The target is excinuclease ABC subunit C from Balneolaceae, possibly a single domain of it: MYQTYLIFSASKDRYYIGSTSVGVHKRLARHNEGWTRSTKSGIPWVLKYTRTFEHKSDALKCENLIKRQKSRILLRS

The starting binder is a nanobody of 125 residues: QVQLVESGGGVVQTGDSLMLSCTVSGHLFRYLVVGWFRQTPRKQREFVAAIDHTGSSTIYGNSVKGRFTVSRDNAKNMVYLRMNSLKPEDTAVYFCAVYYAGPGLSSPEDYYVYWGQGTQVTVSS

Modelled complex:
């Protein structure tokens, strides 16, 4: 099973989108422990959205859709 | 990283009350959901109660609803489980556990990432 997730850093005013097969709460804990270089500076991260898929391809489609919506929001501001 | 220590367990009589405490280390406690679970030697761990990171939302297992109350003090990094009207069936090792908050409040144990060592509660007839 694959989960697409959206996390938010209030200190950096930034979102991060990813996918995982190990469980979103375990993955979020790894972000908040500083194991991921791209998210380390934004600790702490909070979970805003997650969705589970049977197939990796569907999780990646969901991730890409969220990324396109995030980019449009950032370009407007 | 995050460390949890339970305290307050002991031997009590049927009908008694007892309050368990969980101390959670670290400066990120105010971002953590805290759950309580219990286990007997021959059963899987049973969900008892959970409280969200702000203290505003709680959920309870069906076997303890109306008898147990979970609360938290974010200034002291502590969570409490007040157990009233205790029964022999409540005899177990009680664990606190945490995960980083998100939408909703969850009871399945695989959501919880950091676990304490447990404290024994024994309720005599």
């Amino acid at each position: 099973m694959y989960q697409t997730y959206l996390i938010f850093s209030a200190s950096k005013d930034r979102y991060y989108i990813g996918s995982t097969s190990v469980g979103v709460h375990k993955r979020l804990a790894r972000h908040n422990e500083g194991w991921t270089r791209s998210t380390k500076s934004g600790i702490p991260w909070v979970l805003k959205y997650t969705r589970t898929f049977e197939h990796k391809s569907d999780a990646l489609k969901c991730e890409n859709l969220i990324k396109r919506q995030k980019s449009r929001i950032l370009l407007r501001s | 990283q995050v460390q949890l220590v339970e305290s307050g367990g002991g031997v009590v009589q049927t009908g008694d009350s007892l309050m368990l405490s969980c101390t959670v280390s670290g400066h990120l406690f105010r971002y953590l959901v805290v759950g309580w679970f219990r286990q007997t030697p021959r059963k899987q761990r049973e969900f008892v109660a959970a409280i969200d990171h702000t203290g505003s939302s709680t959920i309870y297992g069906n076997s303890v609803k109306g008898r147990f109350t979970v609360s938290r003090d974010n200034a002291k990094n502590m969570v409490y489980l007040r157990m009233n009207s205790l029964k022999p069936e409540d005899t177990a090792v009680y664990f606190c556990a945490v995960y980083y908050a998100g939408p909703g409040l969850s009871s399945p144990e695989d959501y919880y990432v950091y676990w304490g060592q447990g404290t024994q509660v024994t309720v005599s007839s």

The site on the target comprises a helical stretch from V24 to E33, a loop containing I43, P44 and W45, and the strand that begins at V46. Numbering runs sequentially along each chain, with no antibody scheme applied. All structures and binding outcomes here are computed predictions, and none comes from an assay.

At the start, the binder's CDR1 residues L28 and Y31 rest on target P44, and CDR3 supplies the other contacts. Its Y99, Y111 and V113 meet target H25, with V113 also reaching K26. Binder Y100 lies against target L28, A29 and N32, while binder Y114 touches A29 and hydrogen bonds to E33. Along the target's strand, binder A101 makes a backbone-to-backbone hydrogen bond with L47, and binder P103 lies on L47 and K48. Every mutation is in the binder, and each variant is built on the running best and compared with it.

Problem. Y31→G would impair predicted recognition of the target. True?

Solution. True, predicted recognition is severely impaired. The tyrosine ring lies on target P44, whereas the glycine variant cannot be placed on the target with any confidence. Aromatic rings pair well with proline rings, and glycine probably forfeits that support while making CDR1 more flexible. The starting design remains the running best.

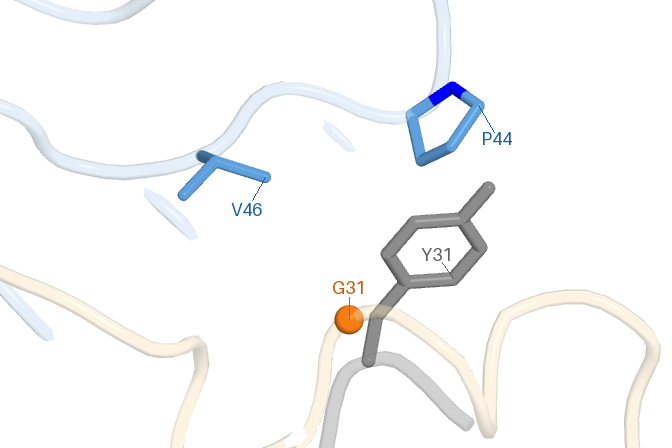
Y31→G beside target P44 and V46, with the old side chain in gray, the new residue in orange and target residues in blue. Here and below, any dashes link polar atoms that lie close in one sampled model; the text goes by what most predictions agree on, which may be fewer bonds.

Problem. Do L28→M, Y31→L and Y114→V together weaken the modelled interaction with the target?

Solution. Yes, the modelled interaction weakens greatly, and the variant is dropped. Both CDR1 replacements still touch target P44. In CDR3, valine cannot reproduce the tyrosine's hydrogen bond to target E33 and finds no lasting contact, and the backbone bond from binder A101 to target L47 also disappears. With three mutations at once, the blame cannot be assigned to one.

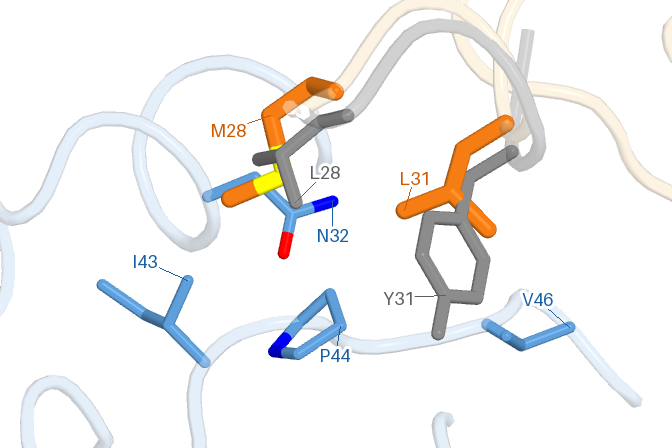
L28→M and Y31→L with target N32, I43, P44 and V46.

Problem. Can A101→N be regarded as beneficial for predicted engagement of the target?

Solution. No, it is predicted to be inconsequential, and alanine stays. The alanine bonds to target L47 through its backbone, while the asparagine only grazes target L28, V46 and L47. An amide has little to gain among these nonpolar side chains, though the contacts do not explain why the looser fit costs nothing evident.

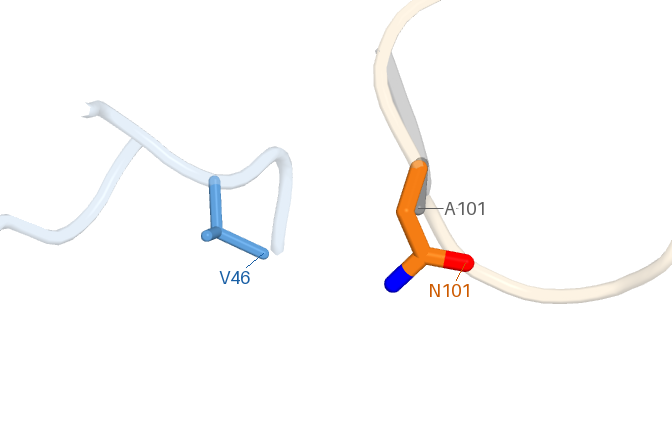
A101→N next to target V46.

Problem. In what direction, if any, would Y31→F move predicted binding?

Solution. Predicted binding stays about where it is, so the running best keeps tyrosine. Phenylalanine preserves the contact with target P44 and also reaches V46. Since the two side chains differ only by a hydroxyl, the ring appears to be the useful part at this nonpolar patch.

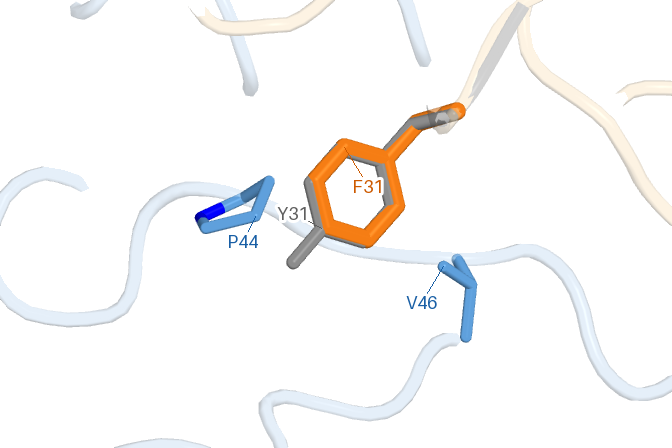
Y31→F against target P44 and V46.

Problem. The mutation Y100→W would impair recognition of the target in the model. True?

Solution. Not true; modelled recognition improves, and this variant becomes the running best. Tryptophan lies on the same target residues as tyrosine did: L28, A29 and N32. Its larger ring system plausibly covers this face of the helix more fully, where the small A29 leaves room. Binder Y114 loses its contact with A29 but stays against E33, hydrogen bond included.

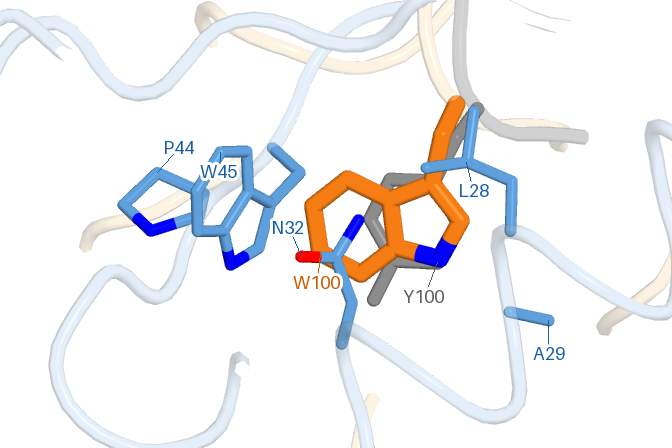
Y100→W among target L28, A29, N32, P44 and W45.

Problem. Is the interaction expected to weaken with Y31→L, Y111→F and Y114→D combined?

Solution. Yes, it is expected to weaken sharply, and the mutations are discarded. The three tyrosines contact target P44, H25 and E33 respectively, but the variant has no dependable docked arrangement to compare with them. Aspartate would bring a negative charge near E33, which is one plausible cause, although the combination does not isolate it.

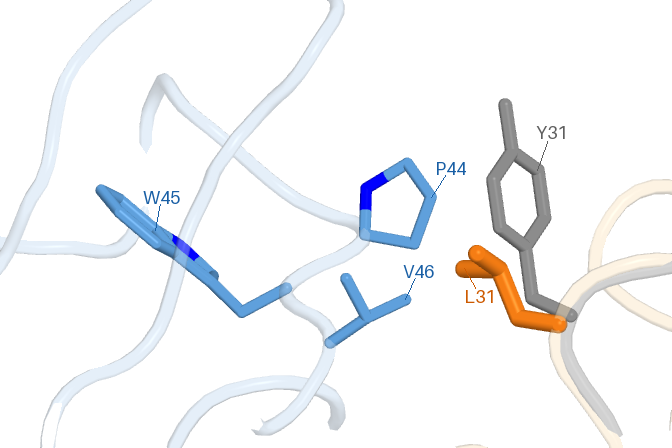
Y31→L with target P44, W45 and V46, the variant being laid onto the earlier design's pose.

Problem. Does G102→P count as beneficial for computed engagement of the target?

Solution. No, it is computed to be highly detrimental, so glycine stays. The glycine just brushes target L47, and with proline the binder's position becomes uncertain. Proline restricts the backbone and removes its amide hydrogen, which may disrupt the shape of CDR3 right beside the bond from binder A101 to the target's strand.

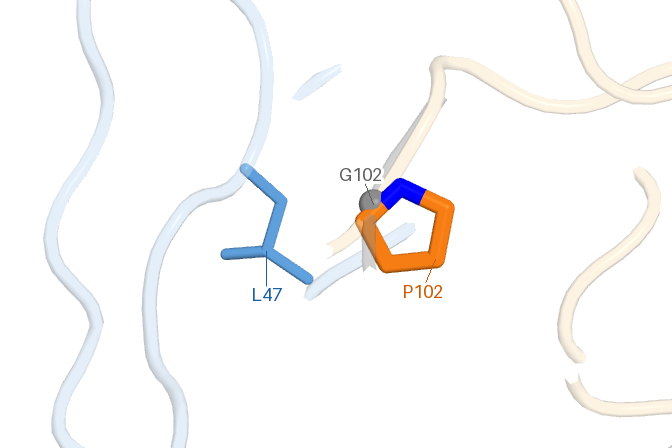
G102→P near target L47.

Problem. Which way, if at all, would Y31→F, G102→A and Y114→F together move predicted binding?

Solution. Predicted binding moves far downward, and none of the three is kept. Binder F31 stays on target P44, and A102 makes fuller contact with L47 than glycine does. However, F114 loses hold of target E33, the binder shifts, and its V113 leaves target H25. Because Y31→F alone is neutral in the earlier background, suspicion falls on the other two mutations, without separating them.

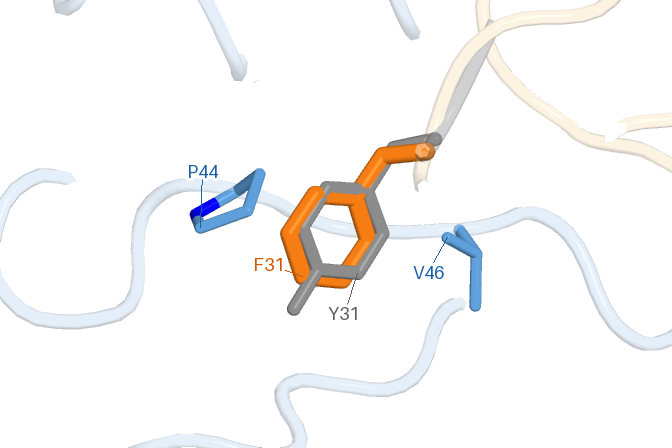
Y31→F, one of this variant's mutations, with target P44 and V46.

Problem. Predicted recognition of the target would suffer from L28→I. True?

Solution. True, predicted recognition is impaired, and leucine stays. Binder L28 rests on target P44, whereas isoleucine makes no consistent contact with the target. The two are equally large and similarly hydrophobic, so shape is the likely cause: isoleucine branches closer to the backbone and may not put its bulk where the proline lies.

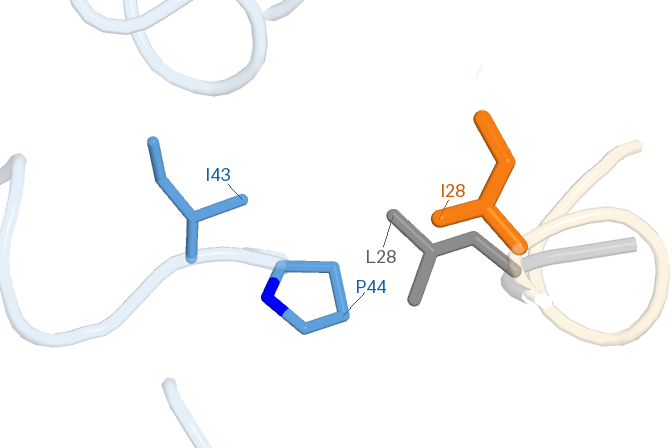
L28→I in the binder, near target I43 and P44.

Problem. Does Y111→R weaken the modelled interaction between binder and target?

Solution. No, the modelled interaction is essentially unaffected, and the running best is unchanged. Arginine lies against target H25 just as tyrosine does. Its long chain and flat guanidinium group can both pack on a histidine, which suggests that this position does not require an aromatic ring.

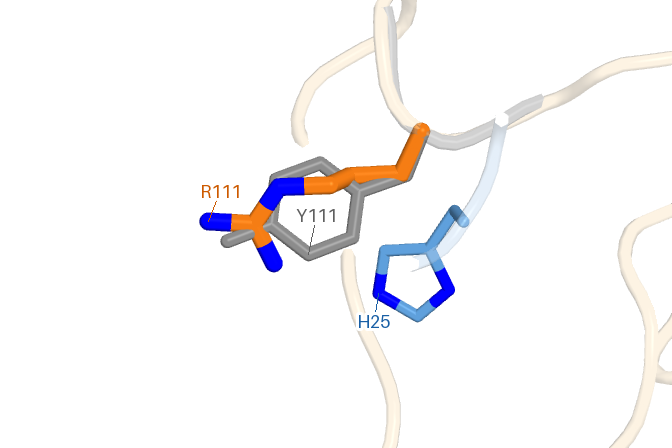
Y111→R beside target H25.

Problem. Can Y114→F on its own be regarded as beneficial for predicted engagement?

Solution. No, it is predicted to be very detrimental and is not adopted. Tyrosine both packs against target E33 and hydrogen bonds to it, while the phenylalanine variant settles into no reliable position. Only a hydroxyl has been removed, so its bond to the carboxylate appears to be a key anchor. The same substitution that is harmless beside a proline is costly beside a glutamate.

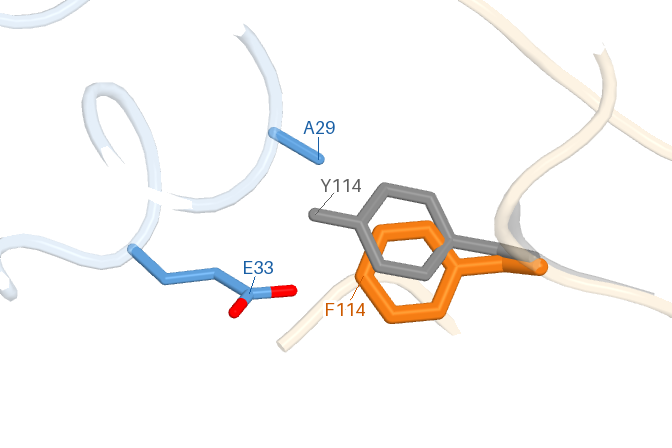
Y114→F with target A29 and E33, the variant being laid onto the earlier design's pose.

Problem. In what direction, if any, would Y31→R move computed binding?

Solution. Computed binding moves steeply downward, and tyrosine is retained. Arginine gives up target P44 and lies on V46 instead, and binder A101 loses its backbone bond to target L47. A flexible, charged side chain seems a poor substitute for a ring on this nonpolar surface, and the disturbance evidently extends to CDR3.

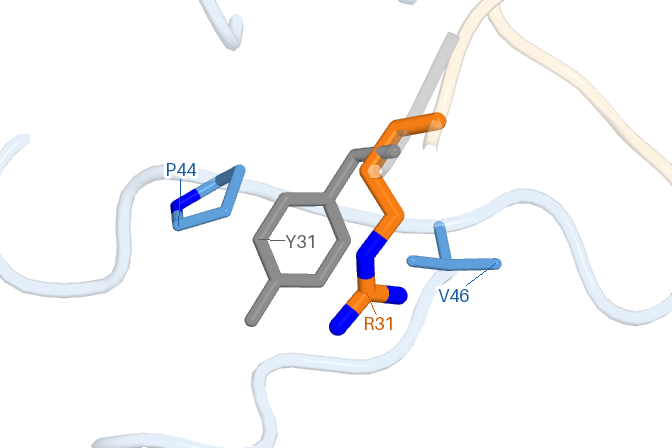
Y31→R with target P44 and V46.

Problem. Y114→Q would impair modelled recognition of the target. True?

Solution. True, modelled recognition is badly impaired, so the mutation is set aside. The tyrosine's packing and hydrogen bond at target E33 give way to no stable contact at all. Glutamine can donate a hydrogen bond, but it is shorter and more flexible, and probably cannot hold its donor where the ring holds the hydroxyl.

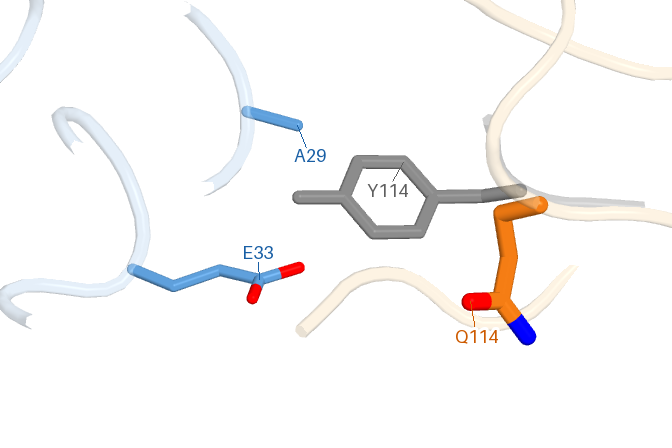
Y114→Q near target A29 and E33.

Problem. Is G102→V predicted to weaken the interaction?

Solution. Yes, the predicted interaction weakens, and glycine remains. Valine packs against target L47, which glycine only skims, but other contacts give way. Binder A101 loses its backbone bond to L47, P103 leaves target K48, and V113 leaves target H25. The branched side chain probably pushes the loop out of place, costing more than its own contact earns.

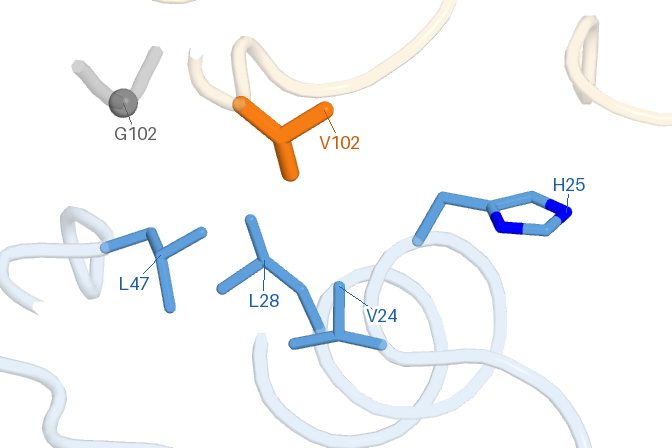
G102→V among target V24, H25, L28 and L47.

Problem. Would Y31→L by itself be beneficial for computed engagement of the target?

Solution. No, it is computed to be strongly detrimental and is not carried forward. Leucine keeps the contact with target P44 and adds V46, the same partners that phenylalanine has when introduced alone. The contacts therefore do not explain the difference. A flat aromatic face may fit the proline, or support CDR1, in a way that an aliphatic side chain cannot.

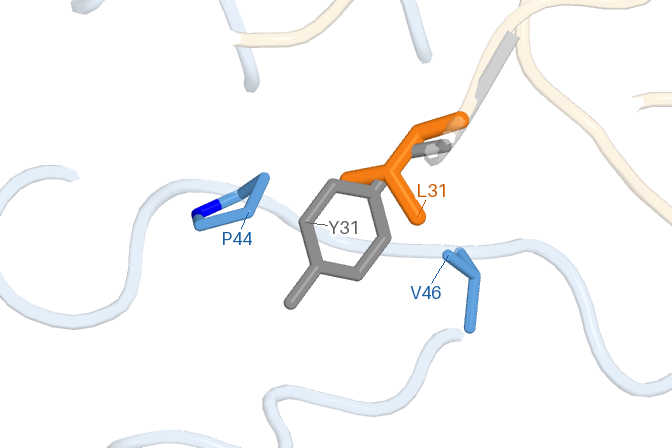
Y31→L against target P44 and V46.

Problem. Which way, if at all, would Y114→I move predicted binding?

Solution. Predicted binding falls a long way, and tyrosine stays. Isoleucine makes only glancing contact with target E33 and cannot replace the hydrogen bond. Together with the phenylalanine and glutamine results, this suggests that the position needs both the reach of the ring and the donor at its tip.

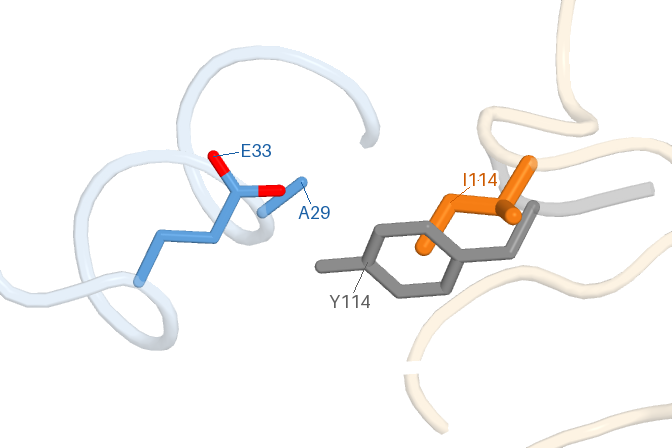
Y114→I near target A29 and E33.

Problem. Recognition of the target is expected to be impaired by Y111→T. True?

Solution. Not true; recognition is expected to improve, and the variant becomes the running best, with T111 joining W100. Threonine packs on target H25, as tyrosine does, so the contacts do not reveal the source of the gain. Since long arginine merely matches tyrosine, a compact side chain may fit more easily beside the histidine.

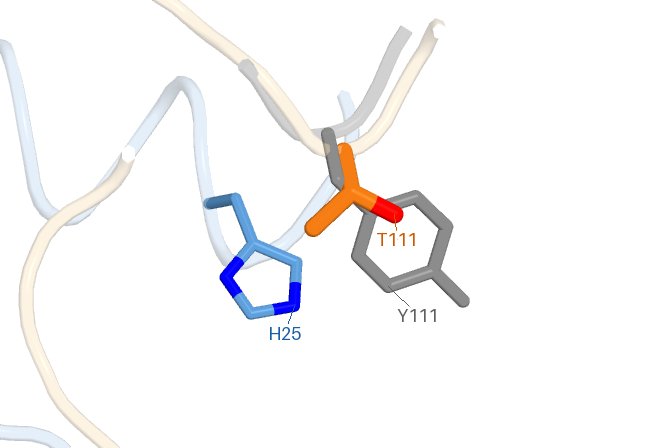
Y111→T beside target H25.

Problem. Do G102→S, G104→Y and P108→R together weaken the modelled interaction?

Solution. No, the modelled interaction tightens, and all three enter the running best. Serine packs on target L47, which glycine hardly reaches. Binder G104 has no regular contact, but tyrosine there lies against target H25 and L47 and hydrogen bonds to H25. Position 108 stays clear of steady contact before and after. The new tyrosine is an attractive explanation, with a ring for the leucine and a hydroxyl for the histidine, but no variant isolates its contribution.

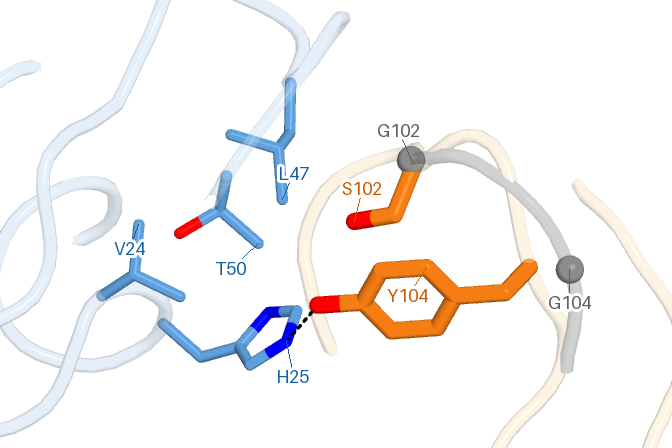
G104→Y and G102→S with target V24, H25, L47 and T50.

That variant is the overall best. It carries Y100→W, G102→S, G104→Y, P108→R and Y111→T, has a confidently modelled interface, and is predicted to bind far better than the starting design.

Its sequence is: QVQLVESGGGVVQTGDSLMLSCTVSGHLFRYLVVGWFRQTPRKQREFVAAIDHTGSSTIYGNSVKGRFTVSRDNAKNMVYLRMNSLKPEDTAVYFCAVYWASPYLSSREDTYVYWGQGTQVTVSS

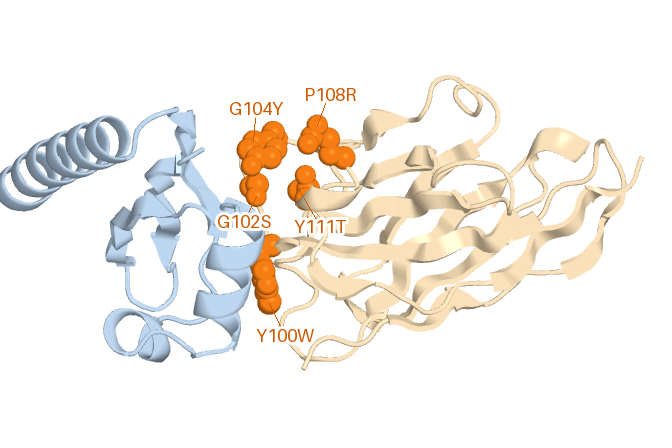
The whole final complex, with the target in pale blue, the binder in pale orange and the side chains that differ from the start as orange spheres.

Against this target, the predictions favor an aromatic ring at binder position 31, tyrosine or phenylalanine, to cover target P44, with leucine at binder position 28 alongside. They favor tryptophan at 100 on the target's helix and, emphatically, tyrosine at 114 to hydrogen bond with target E33. Around target H25, where binder Y99 and V113 also sit, they prefer compact threonine at 111. Along the target's strand, the best design keeps the A101 backbone bond and the P103 packing, and adds small S102 and a Y104 that spans H25 and L47, although these last two are supported only as a set with R108.

The predictions argue against glycine, leucine or arginine at 31, isoleucine at binder position 28, proline or valine at 102, and every tested replacement of Y114. They also caution against gaining a local contact at the price of the backbone bond to target L47.